# Substitutions at the interface of a nanobody with SecB

The starting design was a nanobody modelled against the preprotein translocase subunit SecB of Shewanella sp. c952, with its CDR loops spanning a β-strand and neighboring helices. All structures and binding outcomes described here were predicted computationally rather than measured.

SecB sequence: MDRAGGNWNPQINLDLQTGVTELSPEIQEVVLTVTVSAKQGEKTAFLVEVKQAGVFLLRNLSEEDTKRAFGAICPNVLFPYARAQVSHLVTQGGFPQLLLPPVNFDALFAANANQSSPDAPGNPQPN

Starting nanobody: QVQLQESGGGLVQAGGSLRLSCAASGRTRSLLEMGWFRQAPGKEREFVATINLISDRTYYTDSVKGRFTISRDNAKNTVYLQMNSLKPDDTAVYYCAASNWWTYDPEVRVGMDYWGQGTQVTVSS

Modelled complex:
Amino acid sequence: MDRAGGNWNPQINLDLQTGVTELSPEIQEVVLTVTVSAKQGEKTAFLVEVKQAGVFLLRNLSEEDTKRAFGAICPNVLFPYARAQVSHLVTQGGFPQLLLPPVNFDALFAANANQSSPDAPGNPQPN
Amino acid sequence: QVQLQESGGGLVQAGGSLRLSCAASGRTRSLLEMGWFRQAPGKEREFVATINLISDRTYYTDSVKGRFTISRDNAKNTVYLQMNSLKPDDTAVYYCAASNWWTYDPEVRVGMDYWGQGTQVTVSS
Repeated sequence: MDRAGGNWNPQINLDLQTGVTELSPEIQEVVLTVTVSAKQGEKTAFLVEVKQAGVFLLRNLSEEDTKRAFGAICPNVLFPYARAQVSHLVTQGGFPQLLLPPVNFDALFAANANQSSPDAPGNPQPN
Repeated sequence: QVQLQESGGGLVQAGGSLRLSCAASGRTRSLLEMGWFRQAPGKEREFVATINLISDRTYYTDSVKGRFTISRDNAKNTVYLQMNSLKPDDTAVYYCAASNWWTYDPEVRVGMDYWGQGTQVTVSS
């Protein structure tokens, strides 16, 4: 692997996505996609994408609790496994070990649930 | 498997309004985002509006901001596009779309997994 420069000081960018596939009325497959890019100056040194899946039983949940499960609870369960795989792939790529910090999916979910699109002029009706 | 069915298209004079509806059926519990795209004759399909089914956050392309409003019925698997102050340039086939994916970054759009058959909107001068 041809790496630029002598010092390793990258900027790390992290993207998170959650996907859901209904396997049956009470059983859902949840996939957490973790995308990590490392930039040294203006050049991308690496890009890693990990898709960590799990199968979850969801019974007797309200719509609100279902949203929380998909947006926070399930990703919280999946993230440690995805984090481990990111570290493994980065090391296998010949780069210094990258340990992603913990992600608080409950906080991320709460921030998303409380926001609307304030940039849409003339959109007073939804709220 | 998810099926999407649009309704509410038609012919309207410039300055008028239309309301599009999209009903989702099938395995809809796993839908996390829904939205509207449009395709004018001879052009590529373009994004119009989306709503995140987890957060209710909405996003619009610039040309429709302030004129179009996306919404959903919480008790139904239905989204709506209220189109006000319509212009001839809004003439297109409007497609409902849905995704099993969502993102925590409000500036990122997810790809769509399911598409409706489209409904024609024609805005006359």

Numbering is sequential along each chain and follows no antibody scheme. CDR3 ran beside the strand, where nanobody N100 and W102 formed backbone hydrogen bonds with SecB V20 and T18. Nanobody W101 covered the strand, and Y104 reached SecB L16, F105 and L108. CDR1 met the target around V20, E22 and P25, while CDR2 met its helices at K67, F109 and N112. Each design was built on and compared with the reference, the best design up to that point.

## R29K

In CDR1, R29 hydrogen-bonded to SecB T66 and the backbone of P25. Lysine was predicted to be tolerated, without displacing the reference. It kept only the P25 bond, suggesting that the T66 bond was dispensable.

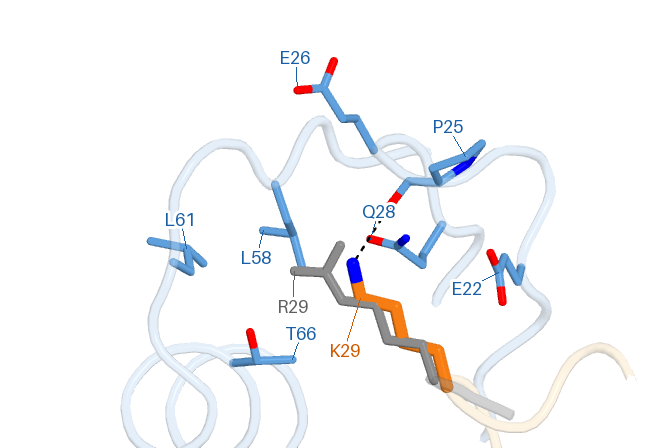
R29K near SecB P25 and T66, with the old side chain gray, the new one orange and target residues blue. Throughout, dashed lines are the polar contacts of just the one model drawn; only those that persist from model to model count as bonds in the text.

## R29V/T58Y/Y59H/Y104Q

R29 bonded to SecB P25 and T66, T58 bonded to SecB S117, and Y59 had no steady partner. Y104 lay against SecB L16, F105 and L108. The design scored far below the reference and could not be placed confidently. Removing a ring from a hydrophobic patch was a plausible cause, although no substitution was isolated.

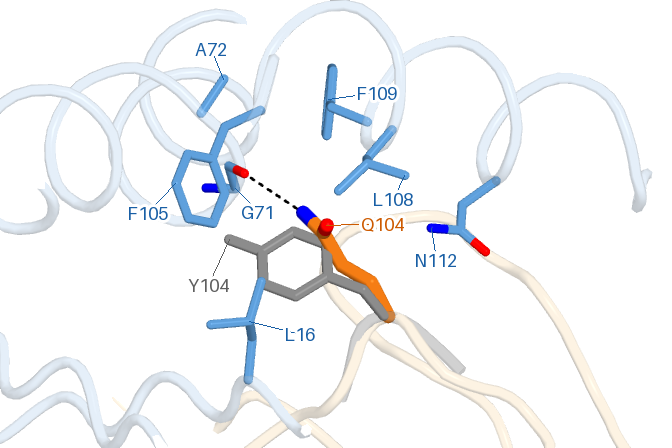
Y104Q with SecB L16, G71, F105 and L108.

## S55N/T58P/T103S/D105N

S55 touched SecB N112, T58 and T103 bonded to SecB S117 and L16 respectively, and D105 made no stable contact. Predicted affinity was higher, and this design became the reference.

N55 hydrogen-bonded to the backbone of SecB N112 and touched A113, while S103 met SecB Q17. P58 and N105 made little or no contact. The longer reach of the N55 amide may have helped, but credit belonged to the set as a whole.

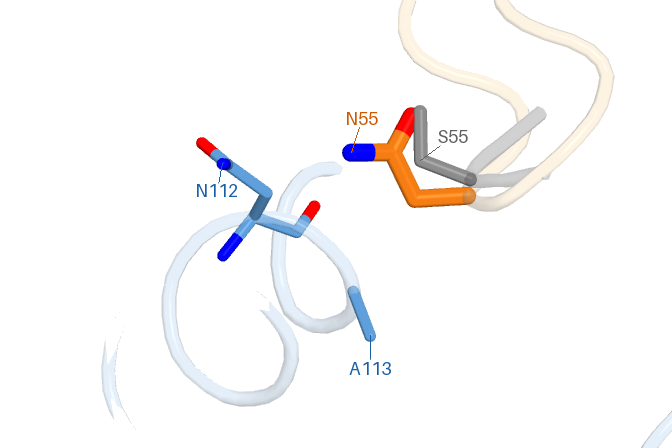
S55N beside SecB N112 and A113.

## R57E

R57 in CDR2 rested against SecB N112. The charge reversal scored level with the reference and was not retained. E57 only grazed SecB N112 and Q115, both neutral, which may explain the indifference to charge.

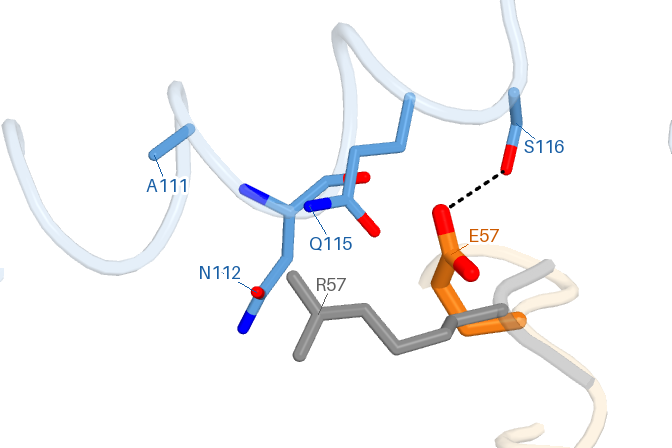
R57E near SecB N112, Q115 and S116.

## R27N/L32P/L53I/Y104M

R27 bonded to the backbone of SecB E22, L32 touched SecB V20 and F70, and L53 skimmed SecB K67. Y104 combined its hydrophobic contacts with hydrogen bonds to SecB L16, T18 and G71. The set was predicted to be severely damaging, and no reliable binding mode emerged. Methionine lacks tyrosine's ring and hydroxyl, making Y104M a suspect, though the other substitutions could have contributed.

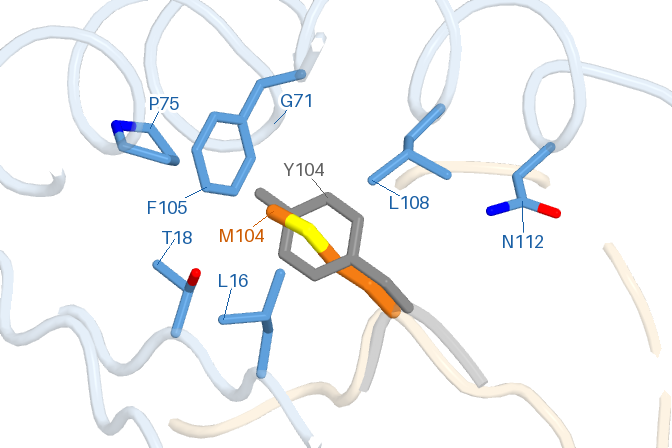
Y104M among SecB L16, T18, G71 and F105.

## L31F/L32P/N100Q/Y104H

L31 had no steady partner, L32 contacted SecB V20 and F70, N100 paired with the backbone of SecB V20, and Y104 bridged the target's strand and helices. Predicted affinity was about unchanged, and the reference stood.

The nanobody shifted, and P32 kept little contact, but Q100 and H104 preserved the backbone pairing. H104 also bonded to SecB T18 and touched P75 and F105, suggesting that another polar ring could stand in for tyrosine. A new salt bridge from nanobody D56 to SecB K67 may have offset losses in CDR1.

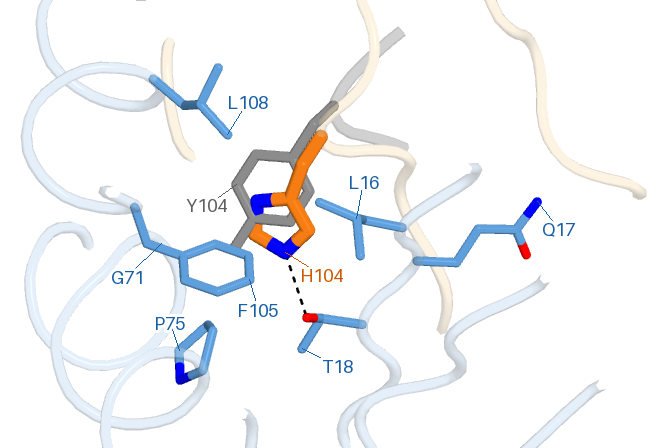
Y104H with SecB L16, T18, P75 and F105.

## R27N/R29T/N55S/P58T

R27, R29 and N55 bonded to the SecB backbone at E22, P25 and N112 respectively, while P58 had no lasting contact. This design, which restored two starting residues, scored below the reference. All three bonds disappeared, although T29 met SecB F70 and T58 met SecB P118. The shorter side chains probably could not reach their former partners.

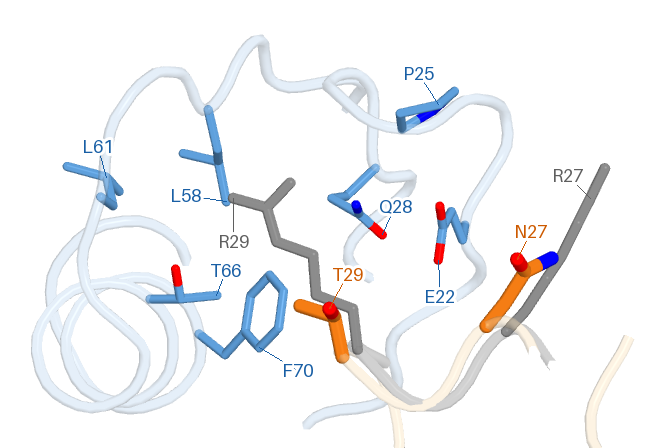
R29T and R27N near SecB E22, P25, T66 and F70.

## W102F

W102 paired with the backbone of SecB T18 and leaned against G71. Phenylalanine was computed to be favorable and was carried forward. It kept the backbone bond and settled against SecB T18 instead of G71, while nanobody L32 gained contact with SecB G19. The smaller ring may have fitted more easily between strand and helix.

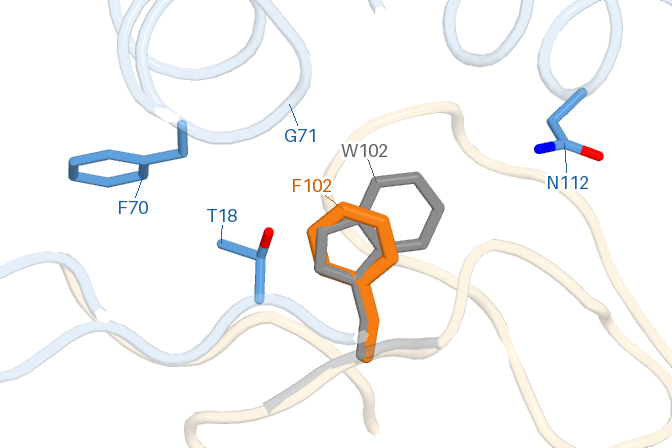
W102F beside SecB T18, F70 and G71.

## I54M

I54 lay against SecB K67, F70 and F109. Methionine left predicted affinity essentially the same and was not adopted. It touched the same residues, consistent with a patch that accepted hydrophobic side chains of different shapes.

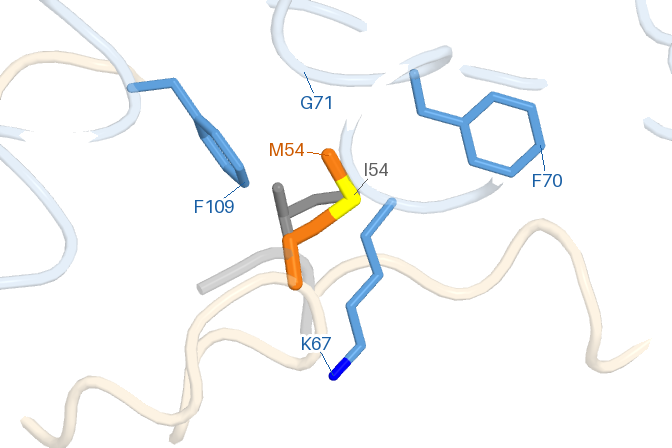
I54M with SecB K67, F70 and F109.

## S30G/R57K/S103P/Y104E

S30 touched SecB V20 and T21, R57 bonded to SecB N112, S103 met SecB Q17, and Y104 occupied its hydrophobic site. Predicted affinity was far lower. In a shifted pose, G30, K57 and P103 made only marginal contacts. E104 kept its backbone bond to SecB L16 but lost the target's F105, T18 and G71. A charge among nonpolar residues was probably costly, and proline may also have strained CDR3.

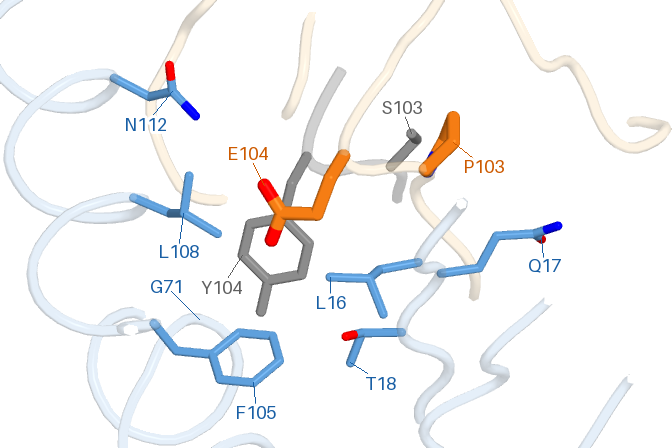
Y104E and S103P near SecB L16, Q17, F105 and L108.

## V110Y

V110 in CDR3 only brushed SecB Q17. Tyrosine was computed to be unfavorable. It engaged Q17 no more closely, and nanobody Y104 lost its packing against SecB G71. The added bulk may have disturbed the loop, but the contacts gave no clear explanation.

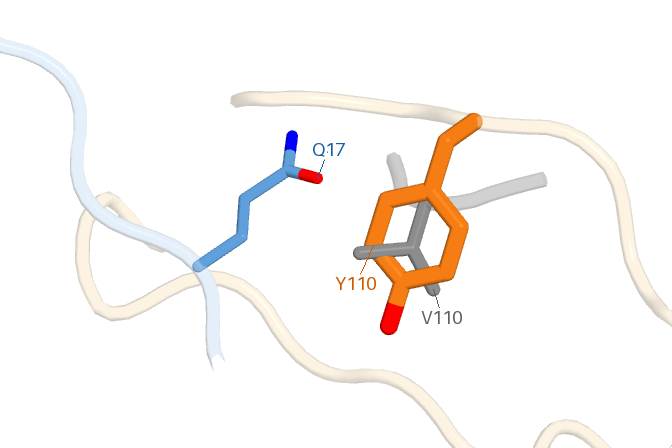
V110Y beside SecB Q17.

## F102M

F102 rested against SecB T18 and paired with its backbone. The methionine design scored above the reference and replaced it. M102 kept just the backbone bond, while nanobody L32 and Y104 both gained packing against SecB T18. A slimmer, flexible side chain may have let these neighbors settle onto the strand.

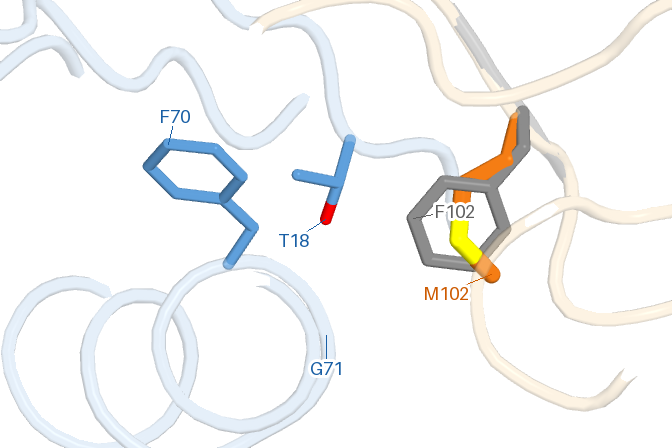
F102M with SecB T18, F70 and G71.

## R27T/R29Y/W101T/M102Y

R27, R29 and M102 bonded to the SecB backbone at E22, P25 and T18, and W101 covered SecB Q17, T18, G19 and V31. The combination was computed to be strongly unfavorable. T101 touched only SecB Q17, and both arginines' bonds were lost, although Y29 found new ones to SecB E22, Q28 and K67. Uncovering the strand and restoring bulk at position 102 were plausible but inseparable causes.

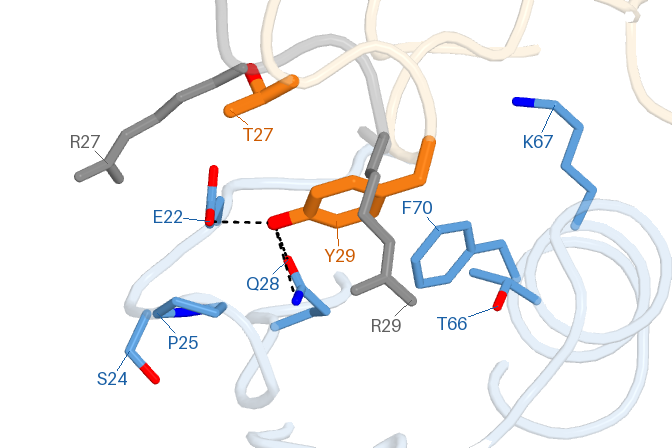
R29Y and R27T near SecB E22, P25, Q28 and K67.

## P58I

P58 made glancing contact with SecB Q115 and P118. Isoleucine was predicted to be tolerated, and the reference was kept. I58 found no steady partner, suggesting that this side chain contributed little directly.

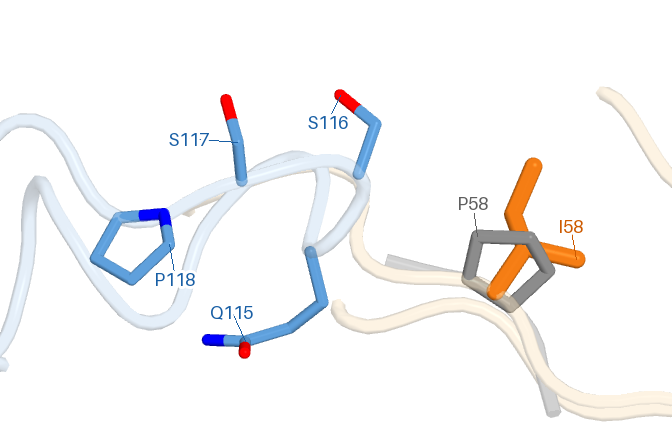
P58I near SecB Q115 and P118.

## I54Y

I54 still contacted SecB K67, F70 and F109. With tyrosine, the design scored about even with the reference, which stayed in place. The pose shifted, and Y54 met SecB G71 and F109, apparently trading one set of helix contacts for a comparable one.

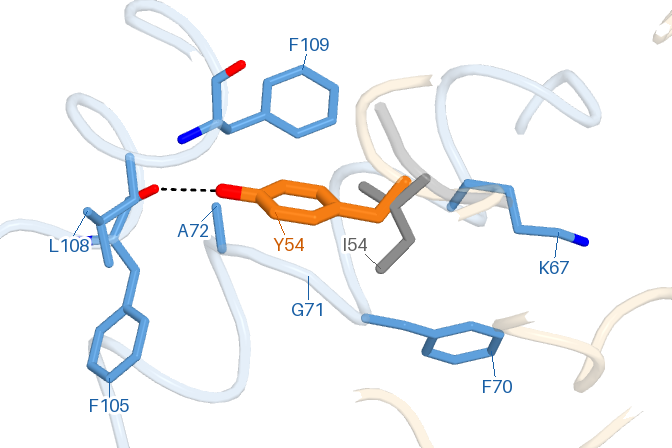
I54Y among SecB K67, F70, G71 and F109.

## L32Y

L32 linked SecB T18 and V20 on the strand with F70 on the helix. The tyrosine design scored far below the reference. Y32 left the strand, touching SecB K67 and F70 and bonding to the K67 backbone. The nanobody shifted, and its I54 lost both of those partners, so the ring was probably too large for this space.

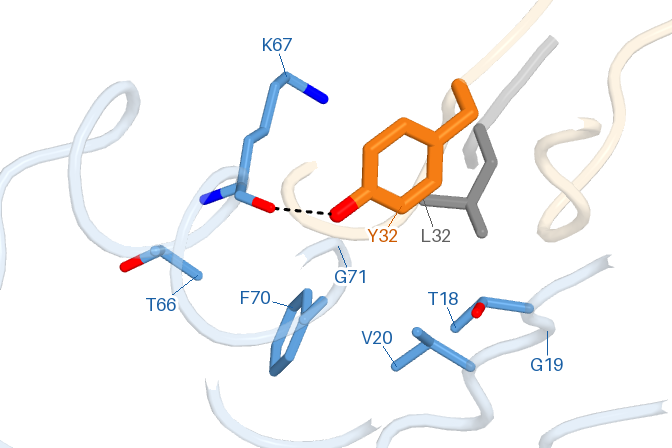
L32Y with SecB T18, V20, K67 and F70.

## R57N

R57 touched and hydrogen-bonded to SecB N112. Predicted affinity was little changed with asparagine, which was not carried forward. N57 only skirted SecB N112, Q115 and S116, again suggesting that the arginine's contacts were dispensable.

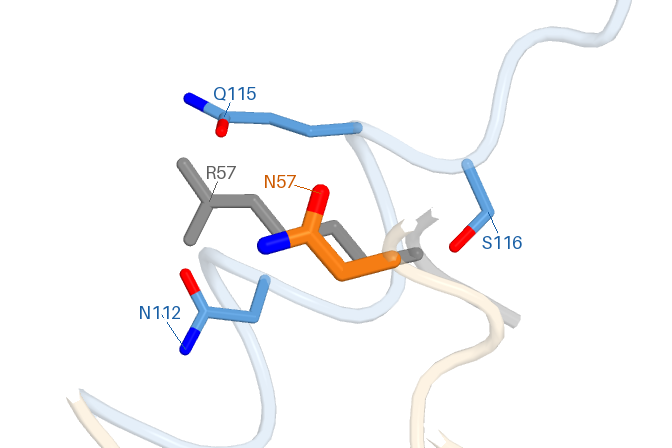
R57N near SecB N112, Q115 and S116.

## S55N/T58P/W102M/T103S/D105N

The best design overall was the reference established by F102M. It carried these five substitutions, scored far above the starting nanobody and had a confidently predicted interface.

Final nanobody: QVQLQESGGGLVQAGGSLRLSCAASGRTRSLLEMGWFRQAPGKEREFVATINLINDRPYYTDSVKGRFTISRDNAKNTVYLQMNSLKPDDTAVYYCAASNWMSYNPEVRVGMDYWGQGTQVTVSS

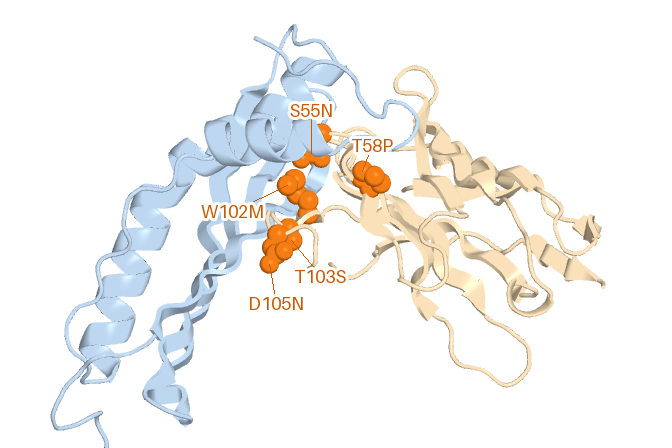
The final complex, with SecB pale blue, the nanobody pale orange and side chains that differ from the start as orange spheres.

The predictions favored a binder whose CDR3 backbone paired at positions 100, 102 and 104 with SecB V20, T18 and L16. Single substitutions gave the clearest preferences: methionine over phenylalanine over tryptophan at 102, leucine over tyrosine at 32, and valine over tyrosine at 110. Position 54 accepted isoleucine, methionine or tyrosine against the helices, and positions 57 and 58 were permissive.

Less certainly, combined substitutions pointed to tryptophan at 101 to cover the strand and a hydrogen-bonding ring, tyrosine or histidine, at 104. They also favored side chains able to reach the SecB backbone, long and basic at 27 and 29 and asparagine at 55. The predictions argued against crowding the space between strand and helix, and against a charged or nonaromatic residue at 104.